A glutamate, flanked by a threonine and a lysine, lies in a strand near the C-terminus of the target, a T9SS C-terminal target domain-containing protein from a Chlorobiota bacterium. The binder was a nanobody of 124 residues.

Target sequence: MKGLLRIEVPEGLVIKDTELLNLEGRQVKRFKKGLTVLKVSDIPASPYVLRINTSEGVFTEKVVVE

Starting nanobody: QVQLQESGGGLVQAGGSLRLSCAASGRTSRIFYIGWFRQAPGKEREFVATVDVGDGSTVYADFVKGRFTLSRDNAKNMVYLQMNSLKPEDTAVYYCGANIIRLGGYSAESYKYWGQGTQVTVSS

Modelled complex:
Amino acid sequence: MKGLLRIEVPEGLVIKDTELLNLEGRQVKRFKKGLTVLKVSDIPASPYVLRINTSEGVFTEKVVVE
Amino acid sequence: QVQLQESGGGLVQAGGSLRLSCAASGRTSRIFYIGWFRQAPGKEREFVATVDVGDGSTVYADFVKGRFTLSRDNAKNMVYLQMNSLKPEDTAVYYCGANIIRLGGYSAESYKYWGQGTQVTVSS
């Protein structure tokens, strides 16, 4: 789905915040605590890094906004 | 937490085959992906293949080109990597990793839990 990134987390894992970073490591958008559906329709189409800060550590993933 | 243990590595001649095993234990119901990565000396850890433990779908790195096959035994929490037509450039330490957040499974950074690795050496 264009404009949305979806995250699924296991029960009991708390999302503290989520950041969308460009490939240079600069934050281009930050999402509130607990969000699992992330609106990126306002973000230029490009590869990015999604950084998810949780109760069990930080998870990162390369994503493409289209 | 989740624990992972690899086995099945060894020395094999070019053109040969090996089957790697990854045993998962602990809080395994939280796992979305189990994947294989490899690391050769002086190189970064490289994605090889991953399986979605829910629906069984698999993704392979392009360099695999049908030579490796991922399979799993959910009852035993085992994932296997069958490696055929091995080449000297496949020489590396192979790691299995587990990802507990469903978003994507290609990047080593998205895998939080790792085994200790198993050495694969392919002689020419």

Residues are numbered sequentially along each chain, not by an antibody scheme. All structures and effects came from computation, not from experiment. Each step mutated the incumbent, the best design up to that point, and was compared with it.

The first step was Gly104Tyr, in the binder's CDR3. The starting design had no reliable pose, so the glycine had no assignable contacts. Predicted binding rose, and the mutation was kept. Tyr104 lay against target Glu61, Lys62 and Val63, probably giving the loop a surface to rest on that strand.

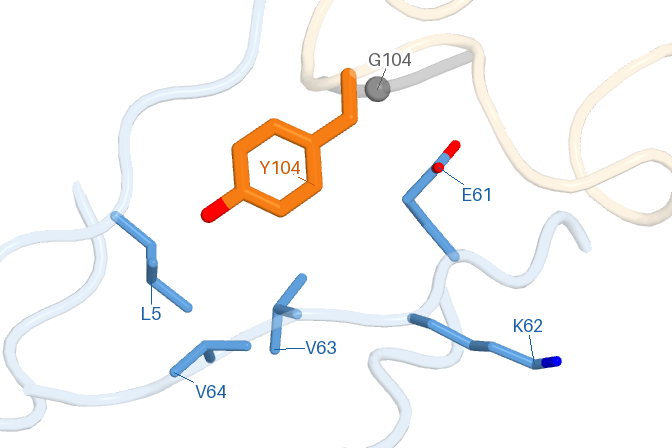
Gly104Tyr near target Glu61, Lys62 and Val63, with the old side chain gray, the new one orange and target residues blue. These views use one predicted model apiece and draw its polar contacts as dashes; only those that persist from model to model count as bonds in the text.

Tyr106Arg replaced a CDR3 residue that only grazed target Glu61. The modelled variant appeared a stronger binder and became the incumbent. Arg106 and Gly105 both gained backbone hydrogen bonds to Glu61. A positive charge may suit this acidic neighbour, although no salt bridge appeared.

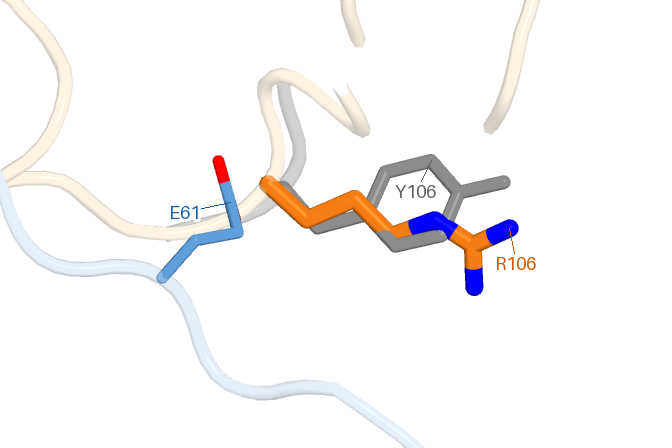
Tyr106Arg beside target Glu61.

Asn99Ser + Arg102Lys changed CDR3 further. Asn99 had brushed target Glu61, while Arg102 had met target Glu8 through packing, a salt bridge and backbone pairing. Compared with the incumbent, the variant gained predicted affinity, and both mutations were carried forward. Ser99 made no lasting contact, and Lys102 kept all but the salt bridge. Binder Ile100 took over target Leu13 from Ile101, which also left target Val9. Neither mutation could be credited alone.

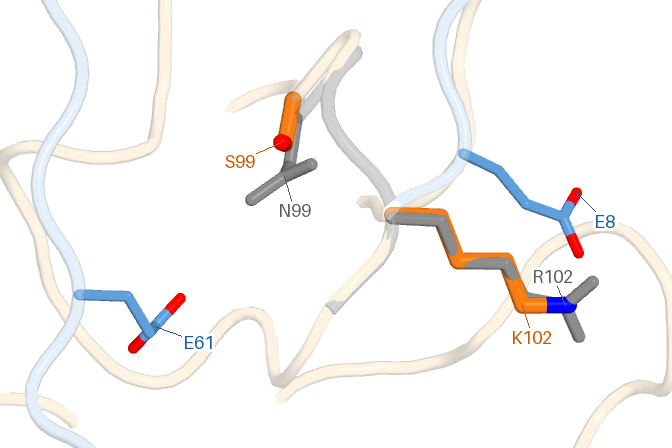
Asn99Ser + Arg102Lys with target Glu8 and Glu61.

Tyr111Trp enlarged a CDR3 residue in faint contact with target Phe59. It yielded a far looser binder in the model. Trp111 found no steady partner, and binder Tyr104 traded its packing on target Glu61 for target Arg6, suggesting that the larger ring disturbed the loop.

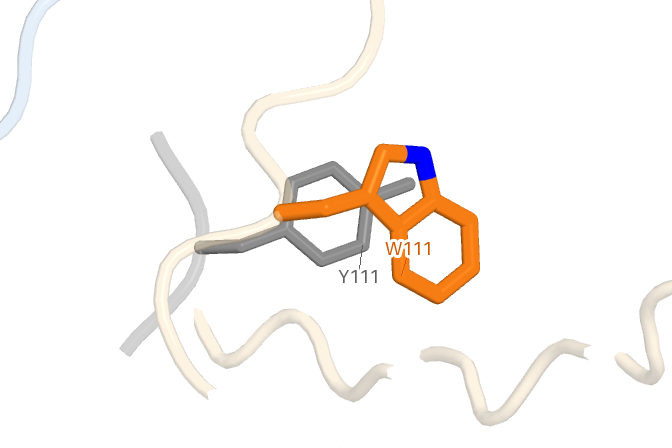
Tyr111Trp, with no target residue near enough to draw.

Ser107Leu altered a CDR3 serine that packed on target Glu61 and hydrogen-bonded to it and to the backbone of target Lys62. It left the predicted hold much looser. Leu107 sat clear of the target, and binder Tyr104 again turned to target Arg6. Leucine lacks a hydroxyl and was probably too bulky here.

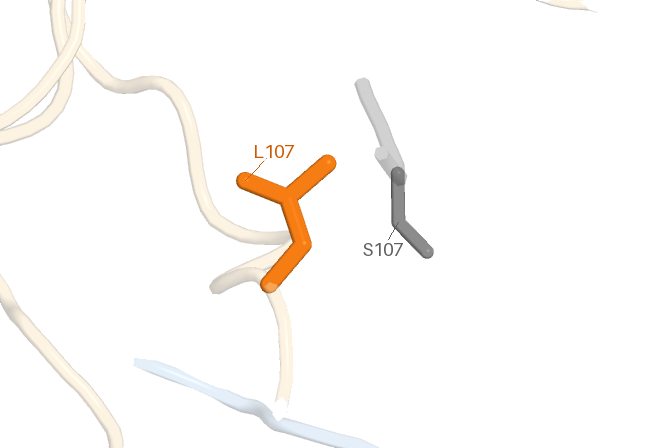
Ser107Leu, with the old binder laid onto the new pose and no target residue near enough to draw.

Ile101Trp + Gly105Asp changed CDR3 residues that had, respectively, packed on target Phe59 and made a backbone hydrogen bond to target Glu61. Following this step, computed binding was severely impaired, and no reliable pose remained. Tryptophan's bulk or aspartate's charge beside Glu61 could have been responsible.

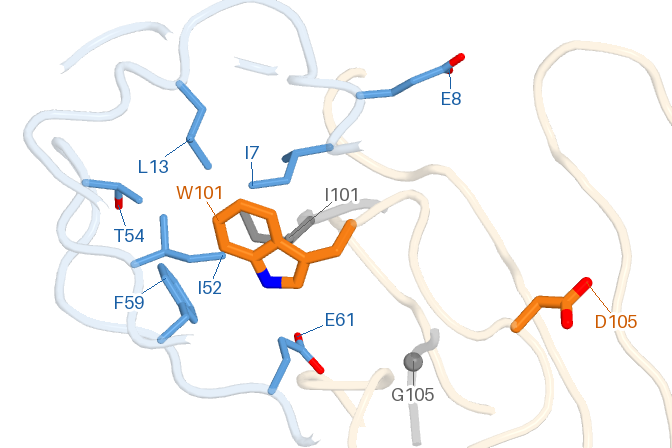
Ile101Trp + Gly105Asp with target residues including Phe59 and Glu61.

Gly105Arg put a positive side chain on the binder glycine bonded to target Glu61. Binding dropped sharply, according to the model, and the pose became uncertain. Since even a complementary charge was not accommodated, the loop probably needed glycine's small size or backbone freedom.

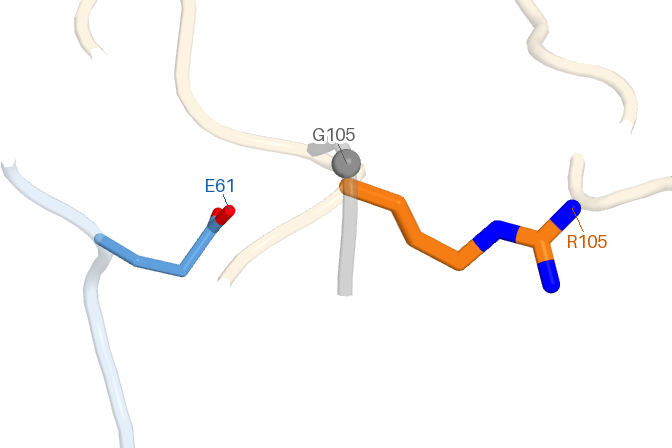
Gly105Arg laid onto the earlier design's pose, beside target Glu61.

Lys102Thr shortened the binder residue that packed and paired backbones with target Glu8. The modelled variant seemed a much weaker binder, with no dependable pose. Arginine and lysine had both served here, suggesting that a long, positive side chain suited the glutamate.

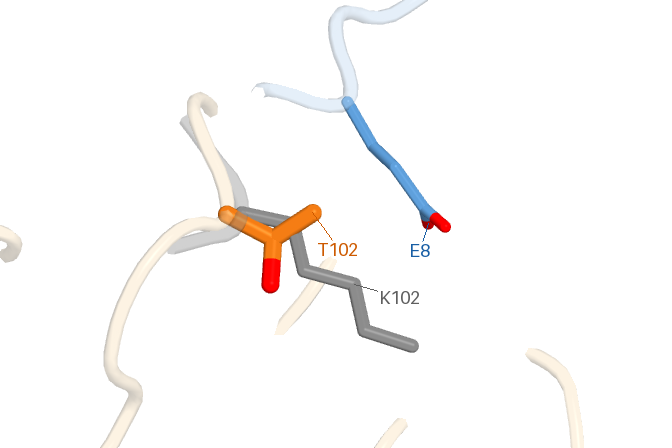
Lys102Thr beside target Glu8.

Ile101Arg + Glu109Gln changed the binder isoleucine on target Phe59 and a CDR3 glutamate whose backbone paired with target Thr60. Relative to the incumbent, the pair showed a large loss of predicted affinity and no trustworthy pose. A charge in hydrophobic surroundings was a plausible cause, but the mutations were not separated.

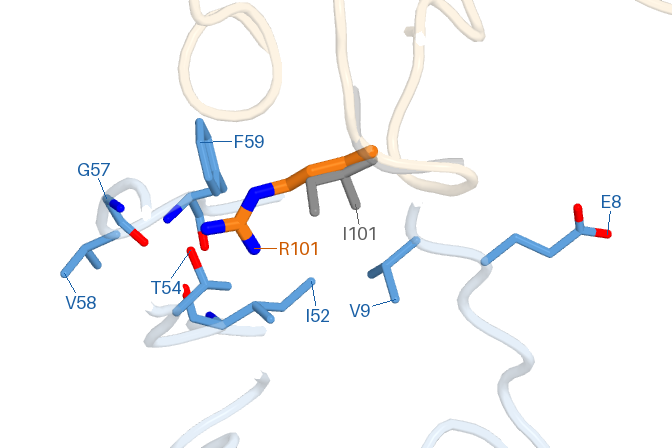
Ile101Arg laid onto the earlier design's pose, near target Val9, Ile52 and Phe59.

Ile101Thr changed only the binder residue resting on target Phe59. It gave a far looser modelled binder that could not be placed with confidence. Threonine is branched like isoleucine but smaller and polar, so the position apparently needed hydrophobic bulk.

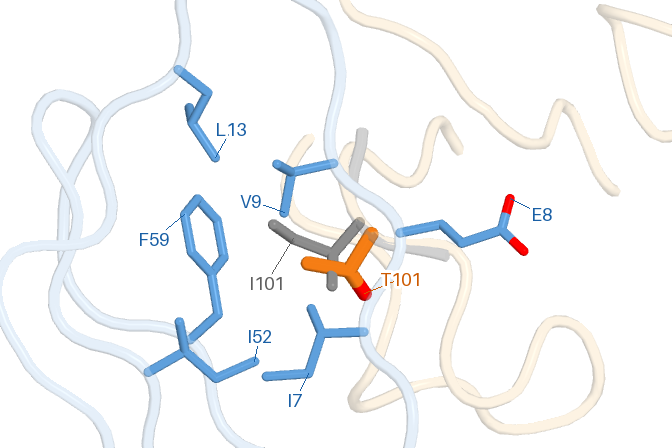
Ile101Thr among target Ile7, Val9, Leu13, Ile52 and Phe59.

Arg30Gly, in CDR1, removed a side chain that packed on target Pro10 and formed a salt bridge with target Glu56. It loosened the predicted hold. Gly30 only skimmed Pro10, and the lost packing and charge pair likely explained the decline.

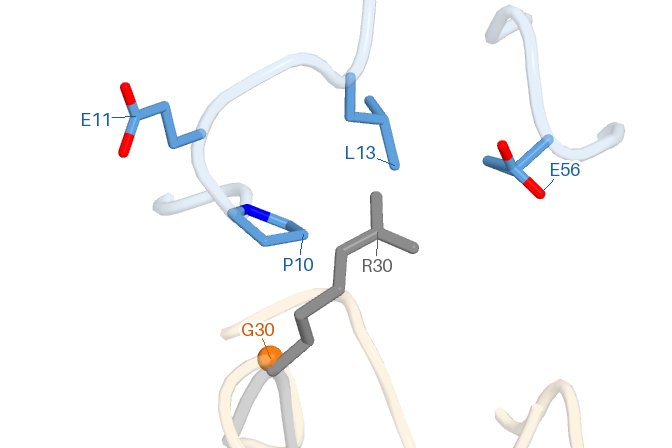
Arg30Gly near target Pro10 and Glu56.

Phe32Thr + Ser107Gln replaced a CDR1 ring lying on target Glu8 and Val9, along with the serine bonded to target Glu61 and Lys62. Afterwards the complex showed greatly impaired binding in the model and had no credible pose. Lost packing, crowding at position 107, or both may have contributed.

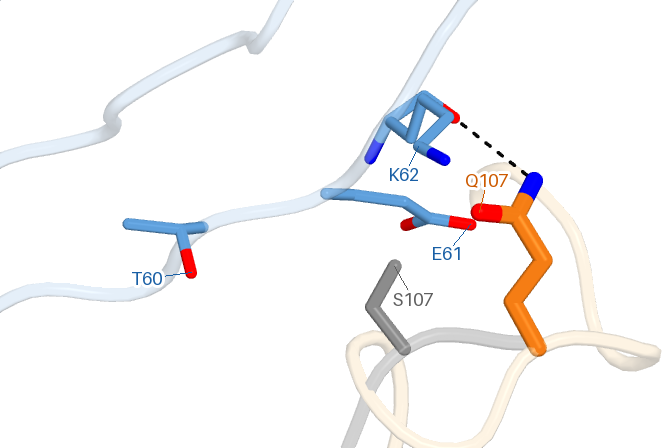
Ser107Gln beside target Thr60, Glu61 and Lys62.

Arg30Trp put an aromatic ring in place of the binder arginine contacting target Pro10 and Glu56. Predicted binding fell steeply. Trp30 packed on target Pro10, Gly12, Leu13 and Glu56 and hydrogen-bonded to the Glu11 backbone, but the pose shifted. Binder Arg27 picked up a salt bridge to Glu56, while Ile100, Lys102 and Tyr104 lost packing. The local gains seemingly came at CDR3's expense.

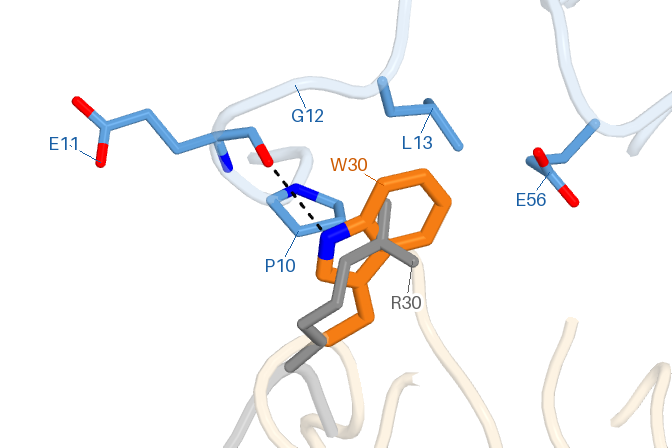
Arg30Trp near target Pro10, Glu11, Gly12, Leu13 and Glu56.

Ser107Arg + Glu109Gly altered binder residues hydrogen-bonded to target Glu61 and Lys62, and to target Thr60, respectively. The variant appeared much weaker when modelled. Arg107 had no stable contact, Gly109 lost the backbone pairing, and binder Tyr104 swung to target Arg6. Either mutation could have unseated the loop.

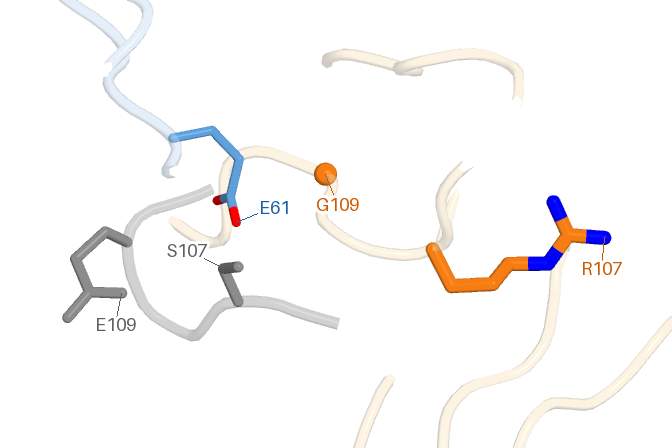
Ser107Arg + Glu109Gly near target Glu61, with the old binder laid onto the new pose.

Ser107Arg alone again replaced the serine bonded to target Glu61 and Lys62. Against the incumbent, it lost much of its predicted affinity. Arg107 packed on both residues without the hydrogen bonds, and binder Glu109 and Ser110 lost their backbone pairing with target Thr60. Like leucine, arginine was probably too large.

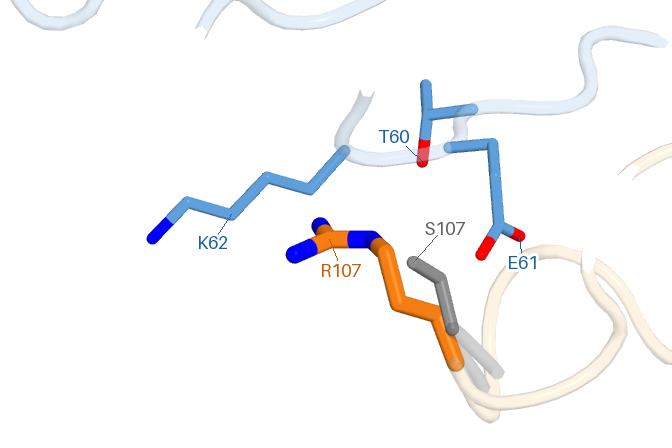
Ser107Arg beside target Thr60, Glu61 and Lys62.

Phe32Asn exchanged the binder ring on target Glu8 and Val9 for a small amide. It produced a far looser binder by computation. Asn32 hardly reached Glu8, and binder Glu109 lost its pairing with target Thr60. The ring's broad surface apparently helped seat the nanobody.

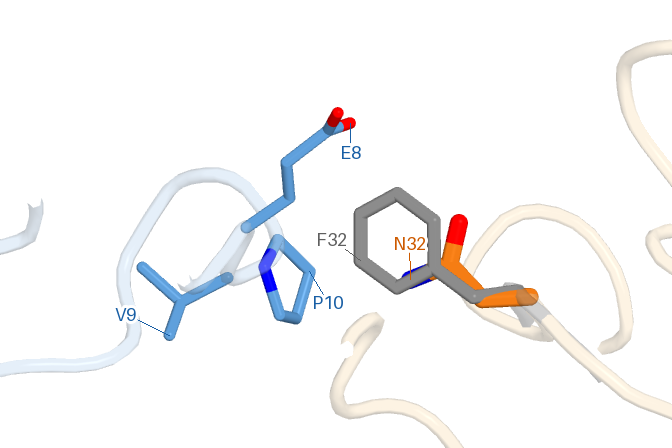
Phe32Asn near target Glu8, Val9 and Pro10.

Tyr104Glu replaced the binder tyrosine lying on target Glu61 and Val63. It left the predicted hold about as it was, and the incumbent stayed. Glu104 packed on Glu61 alone. The ring thus seemed dispensable, though the contacts did not explain why a like charge was tolerated.

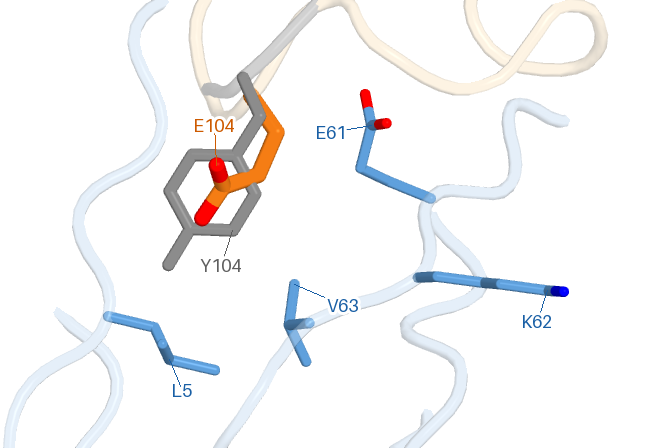
Tyr104Glu near target Glu61, Lys62 and Val63.

Ser110Leu changed a CDR3 serine that paired backbones with target Thr60 and hydrogen-bonded to target Glu61. Following this mutation, the complex showed improved predicted binding, and the variant became the incumbent. Leu110 kept the pairing and packed on Glu61. Binder Lys102 gained a salt bridge to target Glu8, Leu103 reached target Val63, and the Tyr104 backbone bonded to Glu61, although Ile100 left target Phe59. The added packing may have settled the whole loop.

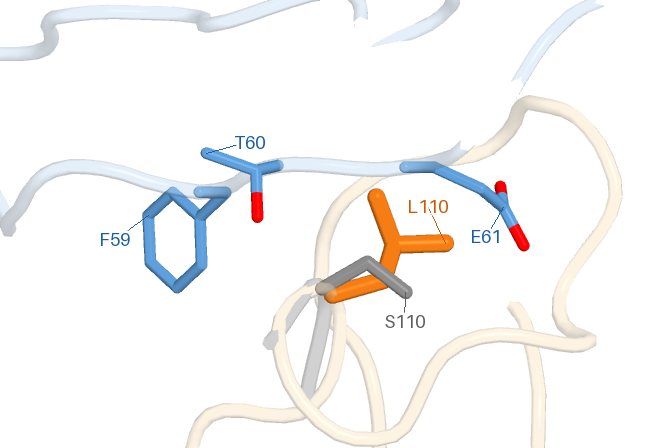
Ser110Leu beside target Phe59, Thr60 and Glu61.

Gly105Glu added an acid to the binder glycine bonded to target Glu61. Binding dropped heavily in the model. Glu105 made no steady contact, binder Tyr104 and Arg106 lost their backbone bonds to Glu61, and binder Glu109 came close to that like charge. With both charges disfavored at position 105, having a side chain at all was the likelier problem.

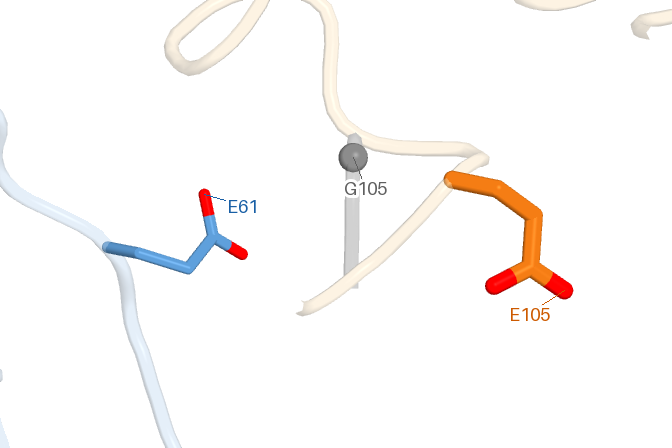
Gly105Glu beside target Glu61.

The best design overall carried Asn99Ser + Arg102Lys + Gly104Tyr + Tyr106Arg + Ser110Leu. Its predicted binding was far better than that of the start, and its interface was modelled with confidence.

Final nanobody: QVQLQESGGGLVQAGGSLRLSCAASGRTSRIFYIGWFRQAPGKEREFVATVDVGDGSTVYADFVKGRFTLSRDNAKNMVYLQMNSLKPEDTAVYYCGASIIKLYGRSAELYKYWGQGTQVTVSS

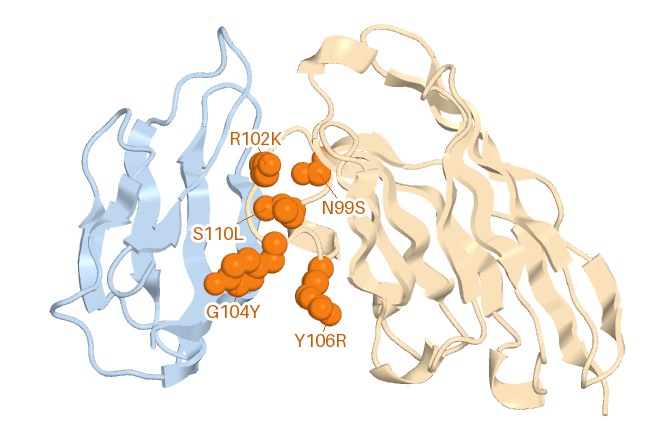
The final complex, with the target pale blue, the binder pale orange and the side chains that differ from the start as orange spheres.

The predictions favored a CDR3 that cradled target Glu61 with backbone hydrogen bonds from binder residues 104 to 107, and paired with target Thr60 through the backbones of 109 and 110. That arrangement preferred glycine at 105, arginine over tyrosine at 106, a small serine at 107 and leucine over serine at 110. Position 104 accepted tyrosine or glutamate.

Around this centre, the models favored hydrophobic side chains: binder Ile101 on target Phe59, Phe32 on Glu8 and Val9, Ile100 on Pro10 and Leu13, and Leu103 on Leu50 and Val63. Long, positive side chains met the target's acids, with binder Lys102 at Glu8, and Arg30 and Lys112 at Glu56. Ile100, Leu103 and Lys112 were never varied. The changes to avoid, by these predictions, were side chains at 105, bulk at 107, smaller polar residues at 32, 101 or 102, loss of the arginine at 30, and tryptophan at 30 or 111, where it appeared to disturb the rest of the interface.